Scientist: The target is a bacterial PIN domain nuclease: MRLLDSNILIYSQLSEYAYLRPFIFDQDSAVSKITQLEVLGFHRLNDEARQYFVSCFQFINLIEINNSIIDRAILLRQQRKMSLGDAIIAATALCYNATIITRNVKDFAEIAHLNVITPFIVNC

The starting design is a 63-residue minibinder: NKEKEYQRKVYEEALKDSKKYAKIYKERMKEYPKNSKKYKQLKTMYDVAKRAIVRVKKKLKQI

In silico complex, binder last:
Amino acid sequence: MRLLDSNILIYSQLSEYAYLRPFIFDQDSAVSKITQLEVLGFHRLNDEARQYFVSCFQFINLIEINNSIIDRAILLRQQRKMSLGDAIIAATALCYNATIITRNVKDFAEIAHLNVITPFIVNC
Amino acid sequence: NKEKEYQRKVYEEALKDSKKYAKIYKERMKEYPKNSKKYKQLKTMYDVAKRAIVRVKKKLKQI
Repeated sequence: MRLLDSNILIYSQLSEYAYLRPFIFDQDSAVSKITQLEVLGFHRLNDEARQYFVSCFQFINLIEINNSIIDRAILLRQQRKMSLGDAIIAATALCYNATIITRNVKDFAEIAHLNVITPFIVNC
Repeated sequence: NKEKEYQRKVYEEALKDSKKYAKIYKERMKEYPKNSKKYKQLKTMYDVAKRAIVRVKKKLKQI
């Protein structure tokens, strides 16, 4: 399973990042409920972007935030400085044995047992 | 029904892009040794694009 962070969805709207769209529409891909909050809750979200992201969330597997994820995220934040969002993403990936798909691999780099990759490659 | 029309437009564009990038990644894989990091990255991108084509086609039939 591949767990996408919010940047994957946000950039995928832009034509120059259209190569990210297959990750959104792959059956093995999922997003956390926190990602839905981050993306759809942005205060400057225009109507075209909103419609695009709503369509993405209606397609992609959406993972609820349960007690096990919260308990894991608490432990992670006790061990290192992390945003609430990053802690939920990391905890979700650990609970589901998922690979995190992100632009900022180093944000997760020191977390044991966590697989993290970036799909942001130089166009060849 | 405007919502469904927009949803269909998004999925149709995703299908077009997934087909485009599957072809690109398949050709690019030929440029690198199979044991290289770059080949493995391209193989992952290719496999993701191929699966996306299948799933998007299925969803378009449902809407």

How does it sit?

Colleague: Two binder helices lie across the target's Pro22, Phe23, Phe25 and Phe59, with polar contacts around the edges. Every structure and binding outcome here is computed rather than measured.

Scientist: Binder Ala52 rests on target Pro22 and Phe25. Arg55 lies against target Gln27 and Phe59, hydrogen-bonding to Asn61 and the backbone. What does Ala52Asp/Arg55Thr do to binding?

Colleague: Predicted binding becomes much weaker, so we keep the starting design. No reliable pose emerges. Burying a charge against nonpolar rings is probably costly, though losing the arginine may contribute.

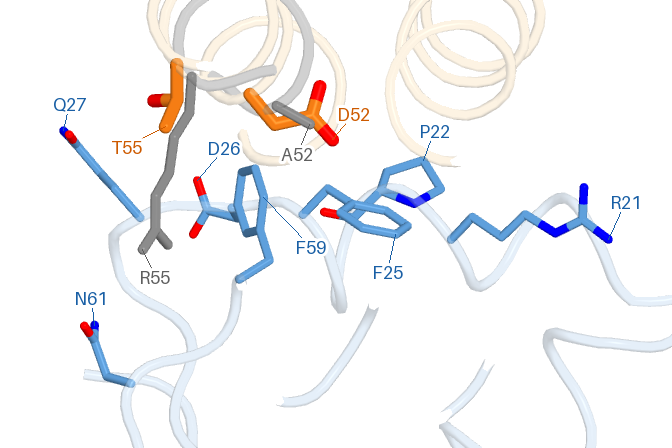
Ala52Asp/Arg55Thr near target Pro22, Phe25 and Phe59, with old side chains gray, new ones orange and target residues blue. Each close-up shows one of several predicted models, with close polar atoms joined by dashes; the text goes by what most predictions agree on, which may be fewer bonds.

Scientist: Would Arg55His alone, giving up that same arginine, disrupt binding?

Colleague: No, it enhances predicted binding and becomes the best design so far. Histidine keeps the packing and hydrogen-bonds to the backbone of target Phe25 and Gln27. A compact polar ring may fit this edge better.

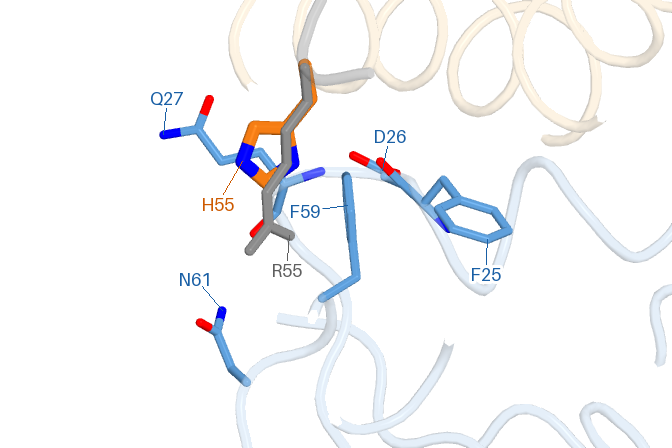
Arg55His with target Phe25, Gln27 and Phe59.

Scientist: Binder Tyr6 touches target Gln51, and Tyr21 covers target Ala18 and Tyr19. Where does Tyr6Ile/Tyr21Asp stand against the best design so far?

Colleague: Far behind, in the predictions. Ile6 still reaches Gln51, but Asp21 keeps only Tyr19. I suspect the lost aromatic cover, although the mutations aren't separated.

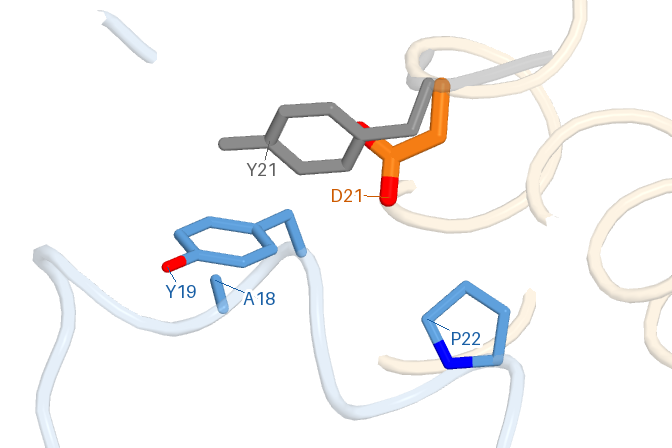
Tyr21Asp with target Ala18 and Tyr19.

Scientist: Binder Gln41 only grazes target Thr118 and Phe120. True or false: Gln41Tyr binds less tightly?

Colleague: False; predicted binding is roughly equal, so Gln41 stays. Tyrosine lies on target Pro119 and hydrogen-bonds to its backbone, but these peripheral contacts seem to add little.

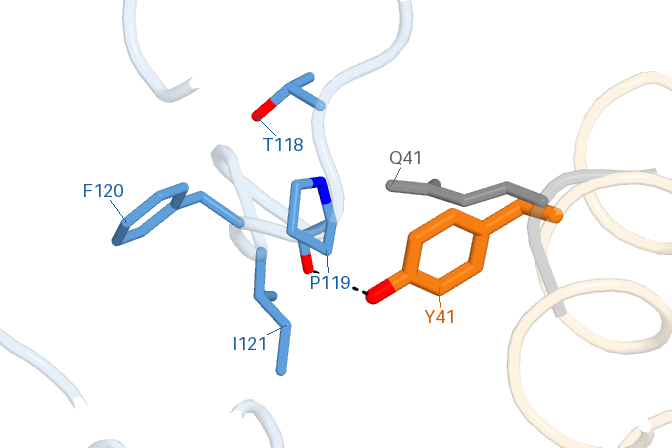
Gln41Tyr with target Thr118, Pro119 and Phe120.

Scientist: Binder Asp17 forms a salt bridge with target Arg21. Is Tyr6His/Asp17Asn/Tyr21Gln, which also replaces both those tyrosines, an improvement or a liability?

Colleague: A large predicted liability. His6 still touches target Gln51, but the salt bridge goes, and Gln21 trades target Ala18 for Pro22. Binder Val10 and Tyr11 lose contacts too, suggesting a less secure first helix.

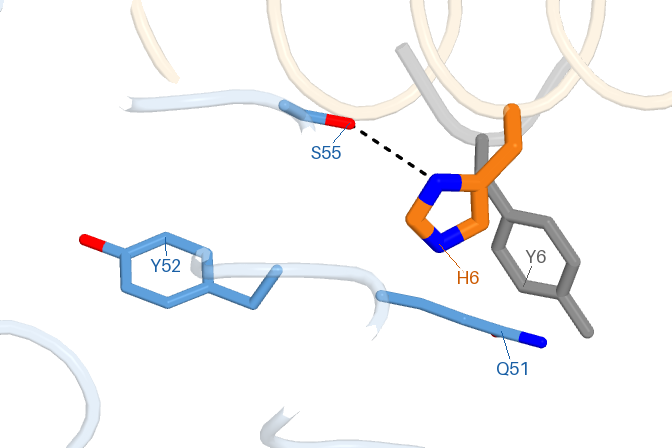
Tyr6His with target Gln51, Tyr52 and Ser55.

Scientist: Binder Val48 nestles among target Arg2, Pro22, Phe23 and Asp26. What consequence does Val48His have?

Colleague: Binding is expected to weaken. Histidine hydrogen-bonds to Asp26 but loses Pro22, so the ring may be too bulky to settle there.

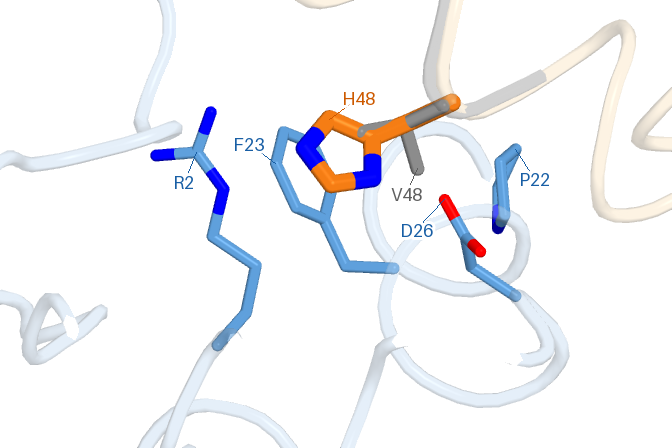
Val48His with target Arg2, Pro22, Phe23 and Asp26.

Scientist: Binder Lys38 hydrogen-bonds to target Asn123. Would Tyr6Asn/Lys38His/Val48Thr, also changing the residues beside target Gln51 and Pro22, disrupt binding?

Colleague: No, predicted binding improves, and all three carry forward. Asn6 skims Gln51, and His38 touches target Cys124. Thr48 keeps valine's shape and its contact with Pro22 while hydrogen-bonding to target Arg2. That could explain the gain, but no mutation is isolated.

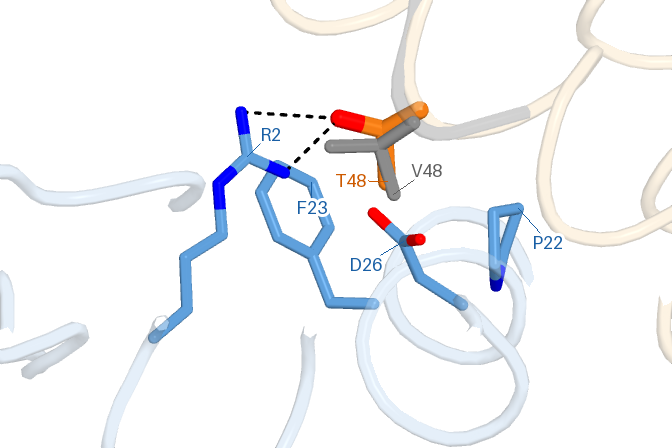
Val48Thr with target Arg2, Pro22, Phe23 and Asp26.

Scientist: Binder Gln7 hydrogen-bonds to target Gln58, and Lys59 leans on target Phe59. Where does Gln7Met/Lys59Leu stand?

Colleague: Ahead, by prediction, making it the best design so far. Met7 lies along target Ser55 and Gln58, while Leu59 reaches both target Phe25 and Phe59. Broader nonpolar contact plausibly outweighs the lost hydrogen bonds.

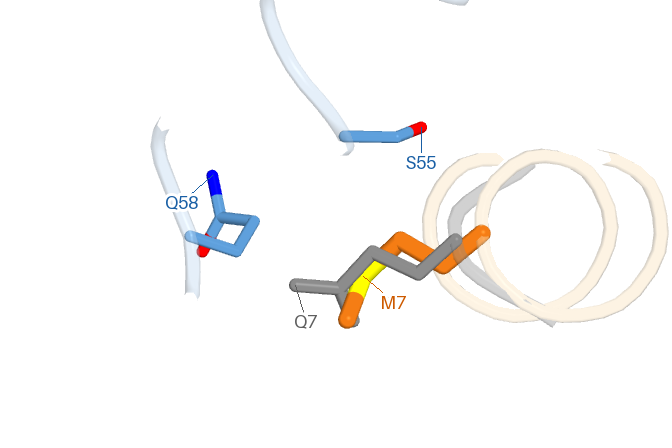
Gln7Met with target Ser55 and Gln58.

Scientist: True or false: Ala52Thr/Leu59Phe binds less tightly? The alanine meets target Pro22 and Phe25, and the leucine spans both phenylalanines.

Colleague: True, according to the predictions. Thr52 adds a hydrogen bond to Pro22's backbone, but the binder's new phenylalanine misses target Phe25. Either larger side chain may fit poorly.

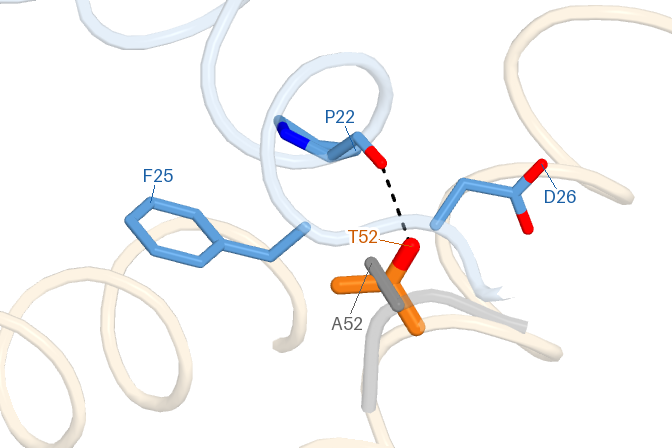
Ala52Thr with target Pro22, Phe25 and Asp26.

Scientist: Binder Ala14 also sits on target Phe25. Does Ala14Gly help or hurt?

Colleague: Neither; it's predicted to be neutral, and alanine stays. Glycine hardly reaches the ring, so that methyl group apparently contributes little.

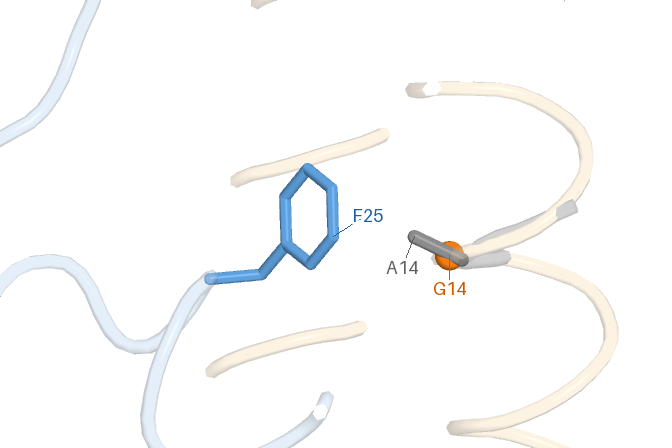
Ala14Gly with target Phe25.

Scientist: Binder Tyr11 contacts target Phe25, Ser55 and Phe59, Tyr25 brushes target Tyr19, and His55 bonds to the target backbone. What follows from Tyr11Arg/Tyr25Phe/His55Tyr?

Colleague: Predicted binding is essentially unchanged, so none is kept. Arg11 makes only glancing contact, but the binder's new Phe25 meets target Tyr19 and Ile121, and Tyr55 covers target Phe25, Asp26 and Gln27. Gains may offset losses.

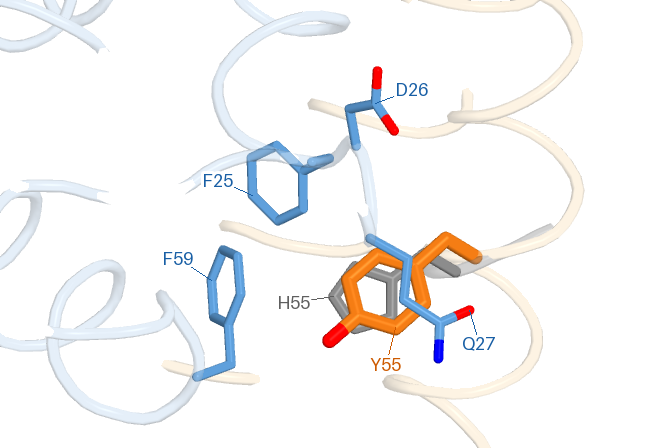
His55Tyr with target Phe25, Asp26 and Gln27.

Scientist: Binder Arg51 pairs with target Asp26, though near the like-charged Arg2. Would Tyr21Met/Arg51His, also removing the ring over target Ala18 and Tyr19, disrupt binding?

Colleague: Yes, the modelled binding suffers. Met21 shifts from Ala18 to target Pro22, and His51 touches Asp26 without a salt bridge. Either loss could outweigh the eased repulsion.

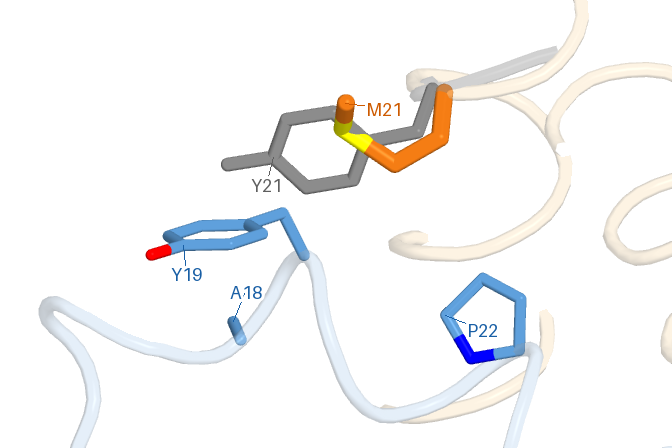
Tyr21Met with target Ala18, Tyr19 and Pro22.

Scientist: Binder Met7 lies along target Ser55 and Gln58, and Leu59 spans the phenylalanines. Where does Met7Glu/Leu59Phe stand?

Colleague: It's predicted to fall behind. Glu7 scarcely touches either partner, and the new ring again misses target Phe25. That repetition suggests leucine fits better, though Leu59Phe hasn't appeared alone.

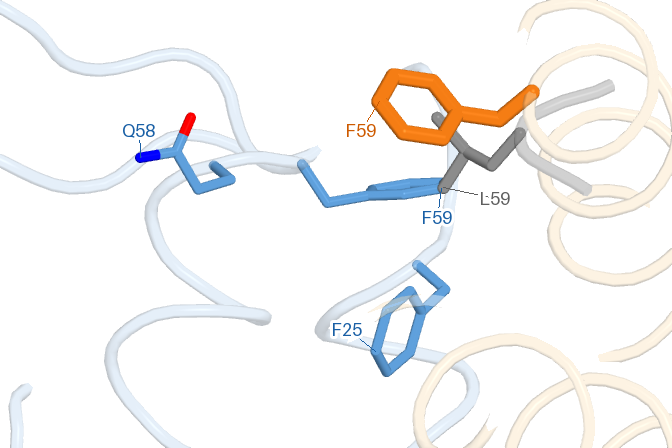
Leu59Phe with target Phe25, Gln58 and Phe59.

Scientist: Binder Met45 contacts target Phe23, Pro119 and Val122. True or false: Met7Asn/Met45Trp, which also replaces the methionine beside target Gln58, binds less tightly?

Colleague: False; computed binding is about equal, and both methionines stay. Asn7 hydrogen-bonds to target Ser55 and Gln58, and Trp45 spreads along the target's C-terminal loop. Binder Tyr11 loses hold of Ser55, perhaps cancelling any benefit.

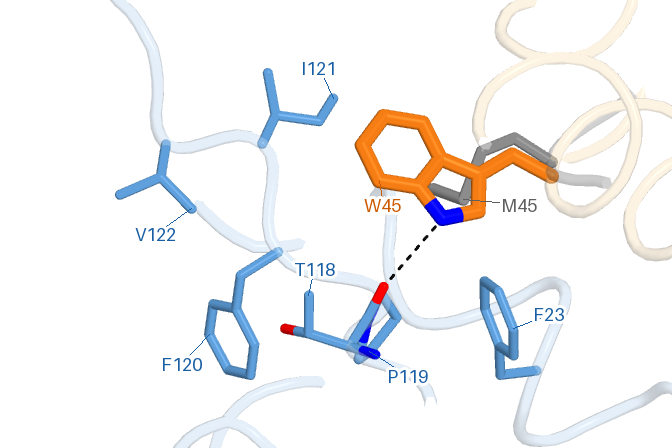
Met45Trp with target Phe23, Pro119, Phe120 and Ile121.

Scientist: Back to binder Ala14, on target Phe25. Is Ala14Met an improvement or a liability?

Colleague: A severe liability, as modelled. Methionine reaches target Arg21 and Tyr52 as well, yet binder Asn6 loses target Gln51. Since glycine is tolerated, I infer that bulk here pushes the helix out of place.

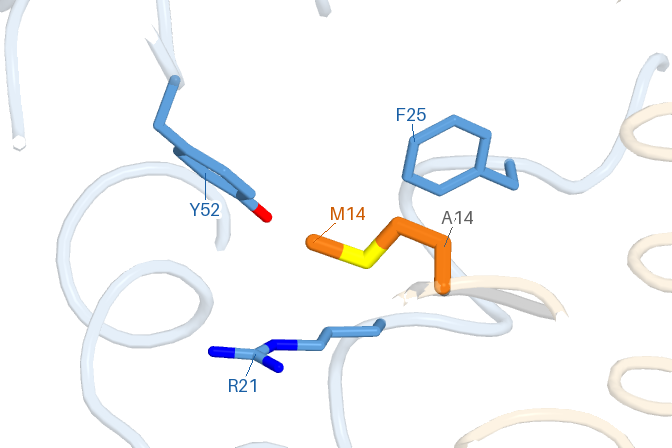
Ala14Met with target Arg21, Phe25 and Tyr52.

Scientist: Binder Glu13 grazes target Arg21, and Ala52 rests on target Pro22 and Phe25. What does Glu13Leu/Ala52Gly do?

Colleague: Predicted binding weakens. Leu13 remains marginal, and Gly52 hardly touches either ring. Glycine may leave a gap and loosen the helix, while losing a negative charge near Arg21 could also matter.

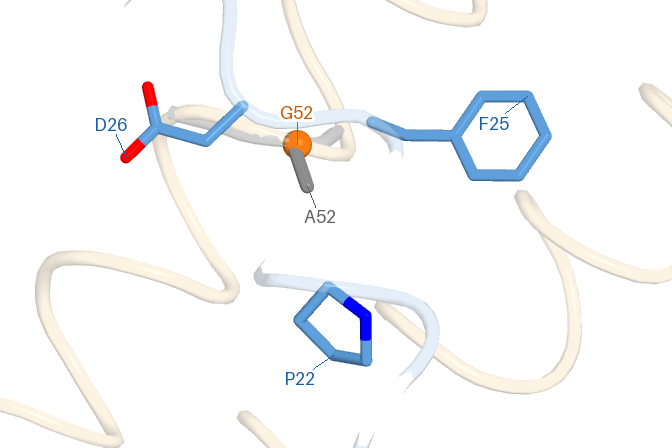
Ala52Gly with target Pro22, Phe25 and Asp26.

Scientist: Would Glu13Ile/His55Arg/Val56Ala disrupt binding? Besides that glutamate near target Arg21, it replaces the histidine bonded to target Phe25's backbone and the valine against its ring.

Colleague: Yes, binding is predicted to decline. Ile13 adds no contact, Arg55 bonds to target Phe59's backbone instead, and Ala56 nearly loses Phe25. This fits the earlier preference for histidine, though the smaller alanine may share responsibility.

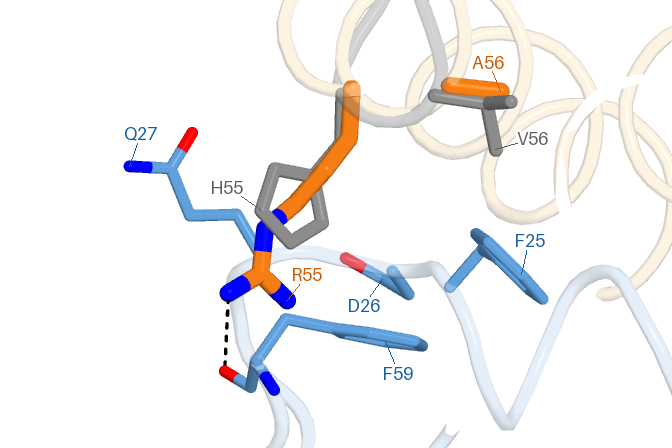
His55Arg/Val56Ala with target Phe25, Gln27 and Phe59.

Scientist: Binder Arg28 hydrogen-bonds to the backbone of target Val122. Where does Arg28Leu stand?

Colleague: Level with the best design so far in predicted binding, so arginine stays. Leucine makes no lasting contact, suggesting that this outlying bond is dispensable.

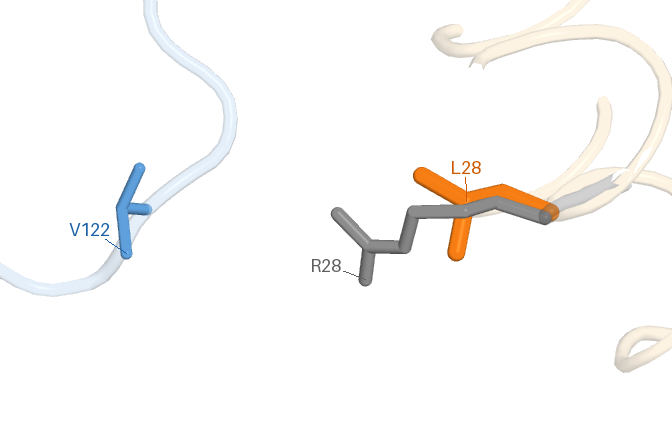
Arg28Leu with target Val122.

Scientist: Binder Val10 touches target Tyr52 and Ser55, Lys23 has no steady partner, and Gln41 now meets target Ile121. True or false: Val10Thr/Lys23Arg/Gln41Tyr binds less tightly?

Colleague: False; the prediction is roughly equal, and none is adopted. Thr10 preserves valine's contacts, Arg23 stays unengaged, and Tyr41 meets target Pro119 and Phe120. Again, extra contact with this loop seems to bring little.

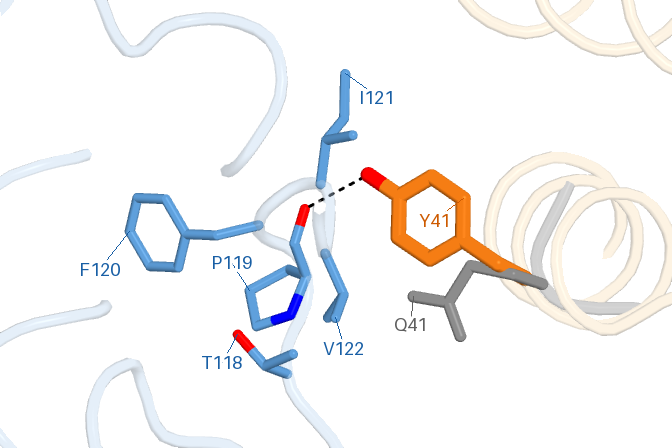
Gln41Tyr with target Pro119, Phe120 and Ile121.

Scientist: Which design is best overall?

Colleague: The one carrying Tyr6Asn/Gln7Met/Lys38His/Val48Thr/Arg55His/Lys59Leu, with a confidently modelled interface and far better predicted binding than the start: NKEKENMRKVYEEALKDSKKYAKIYKERMKEYPKNSKHYKQLKTMYDTAKRAIVHVKKLLKQI

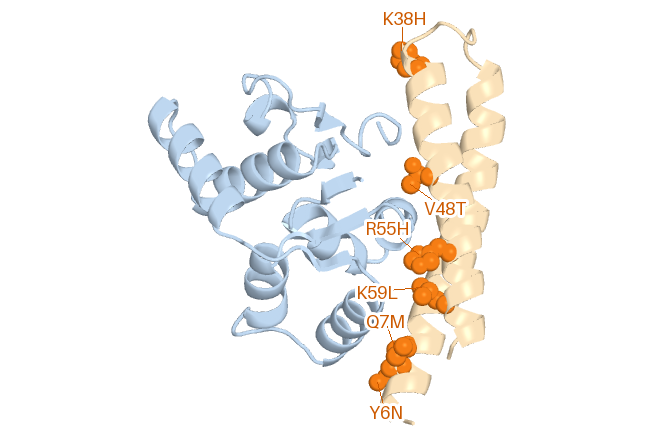
The final complex, with the target pale blue, the binder pale orange and side chains that differ from the start as orange spheres.

Scientist: So what does this target want from a binder?

Colleague: The predictions favor close nonpolar cover of target Pro22, Phe25 and Phe59, with binder positions 14 and 52 small, valine at 56 and leucine at 59. Around that core, they favor binder His55 bonding to the target backbone, Thr48 beside target Arg2, Met7 along target Gln58 and Tyr21 over target Ala18 and Tyr19. They also lean toward keeping the salt bridges from binder Asp17 and Arg51. Apart from positions 14 and 55, these preferences rest largely on combined mutations.

They disfavor bulk at binder position 14, histidine at 48 and probably buried charge at 52. Extra contacts with the target's C-terminal loop bring no clear predicted gain.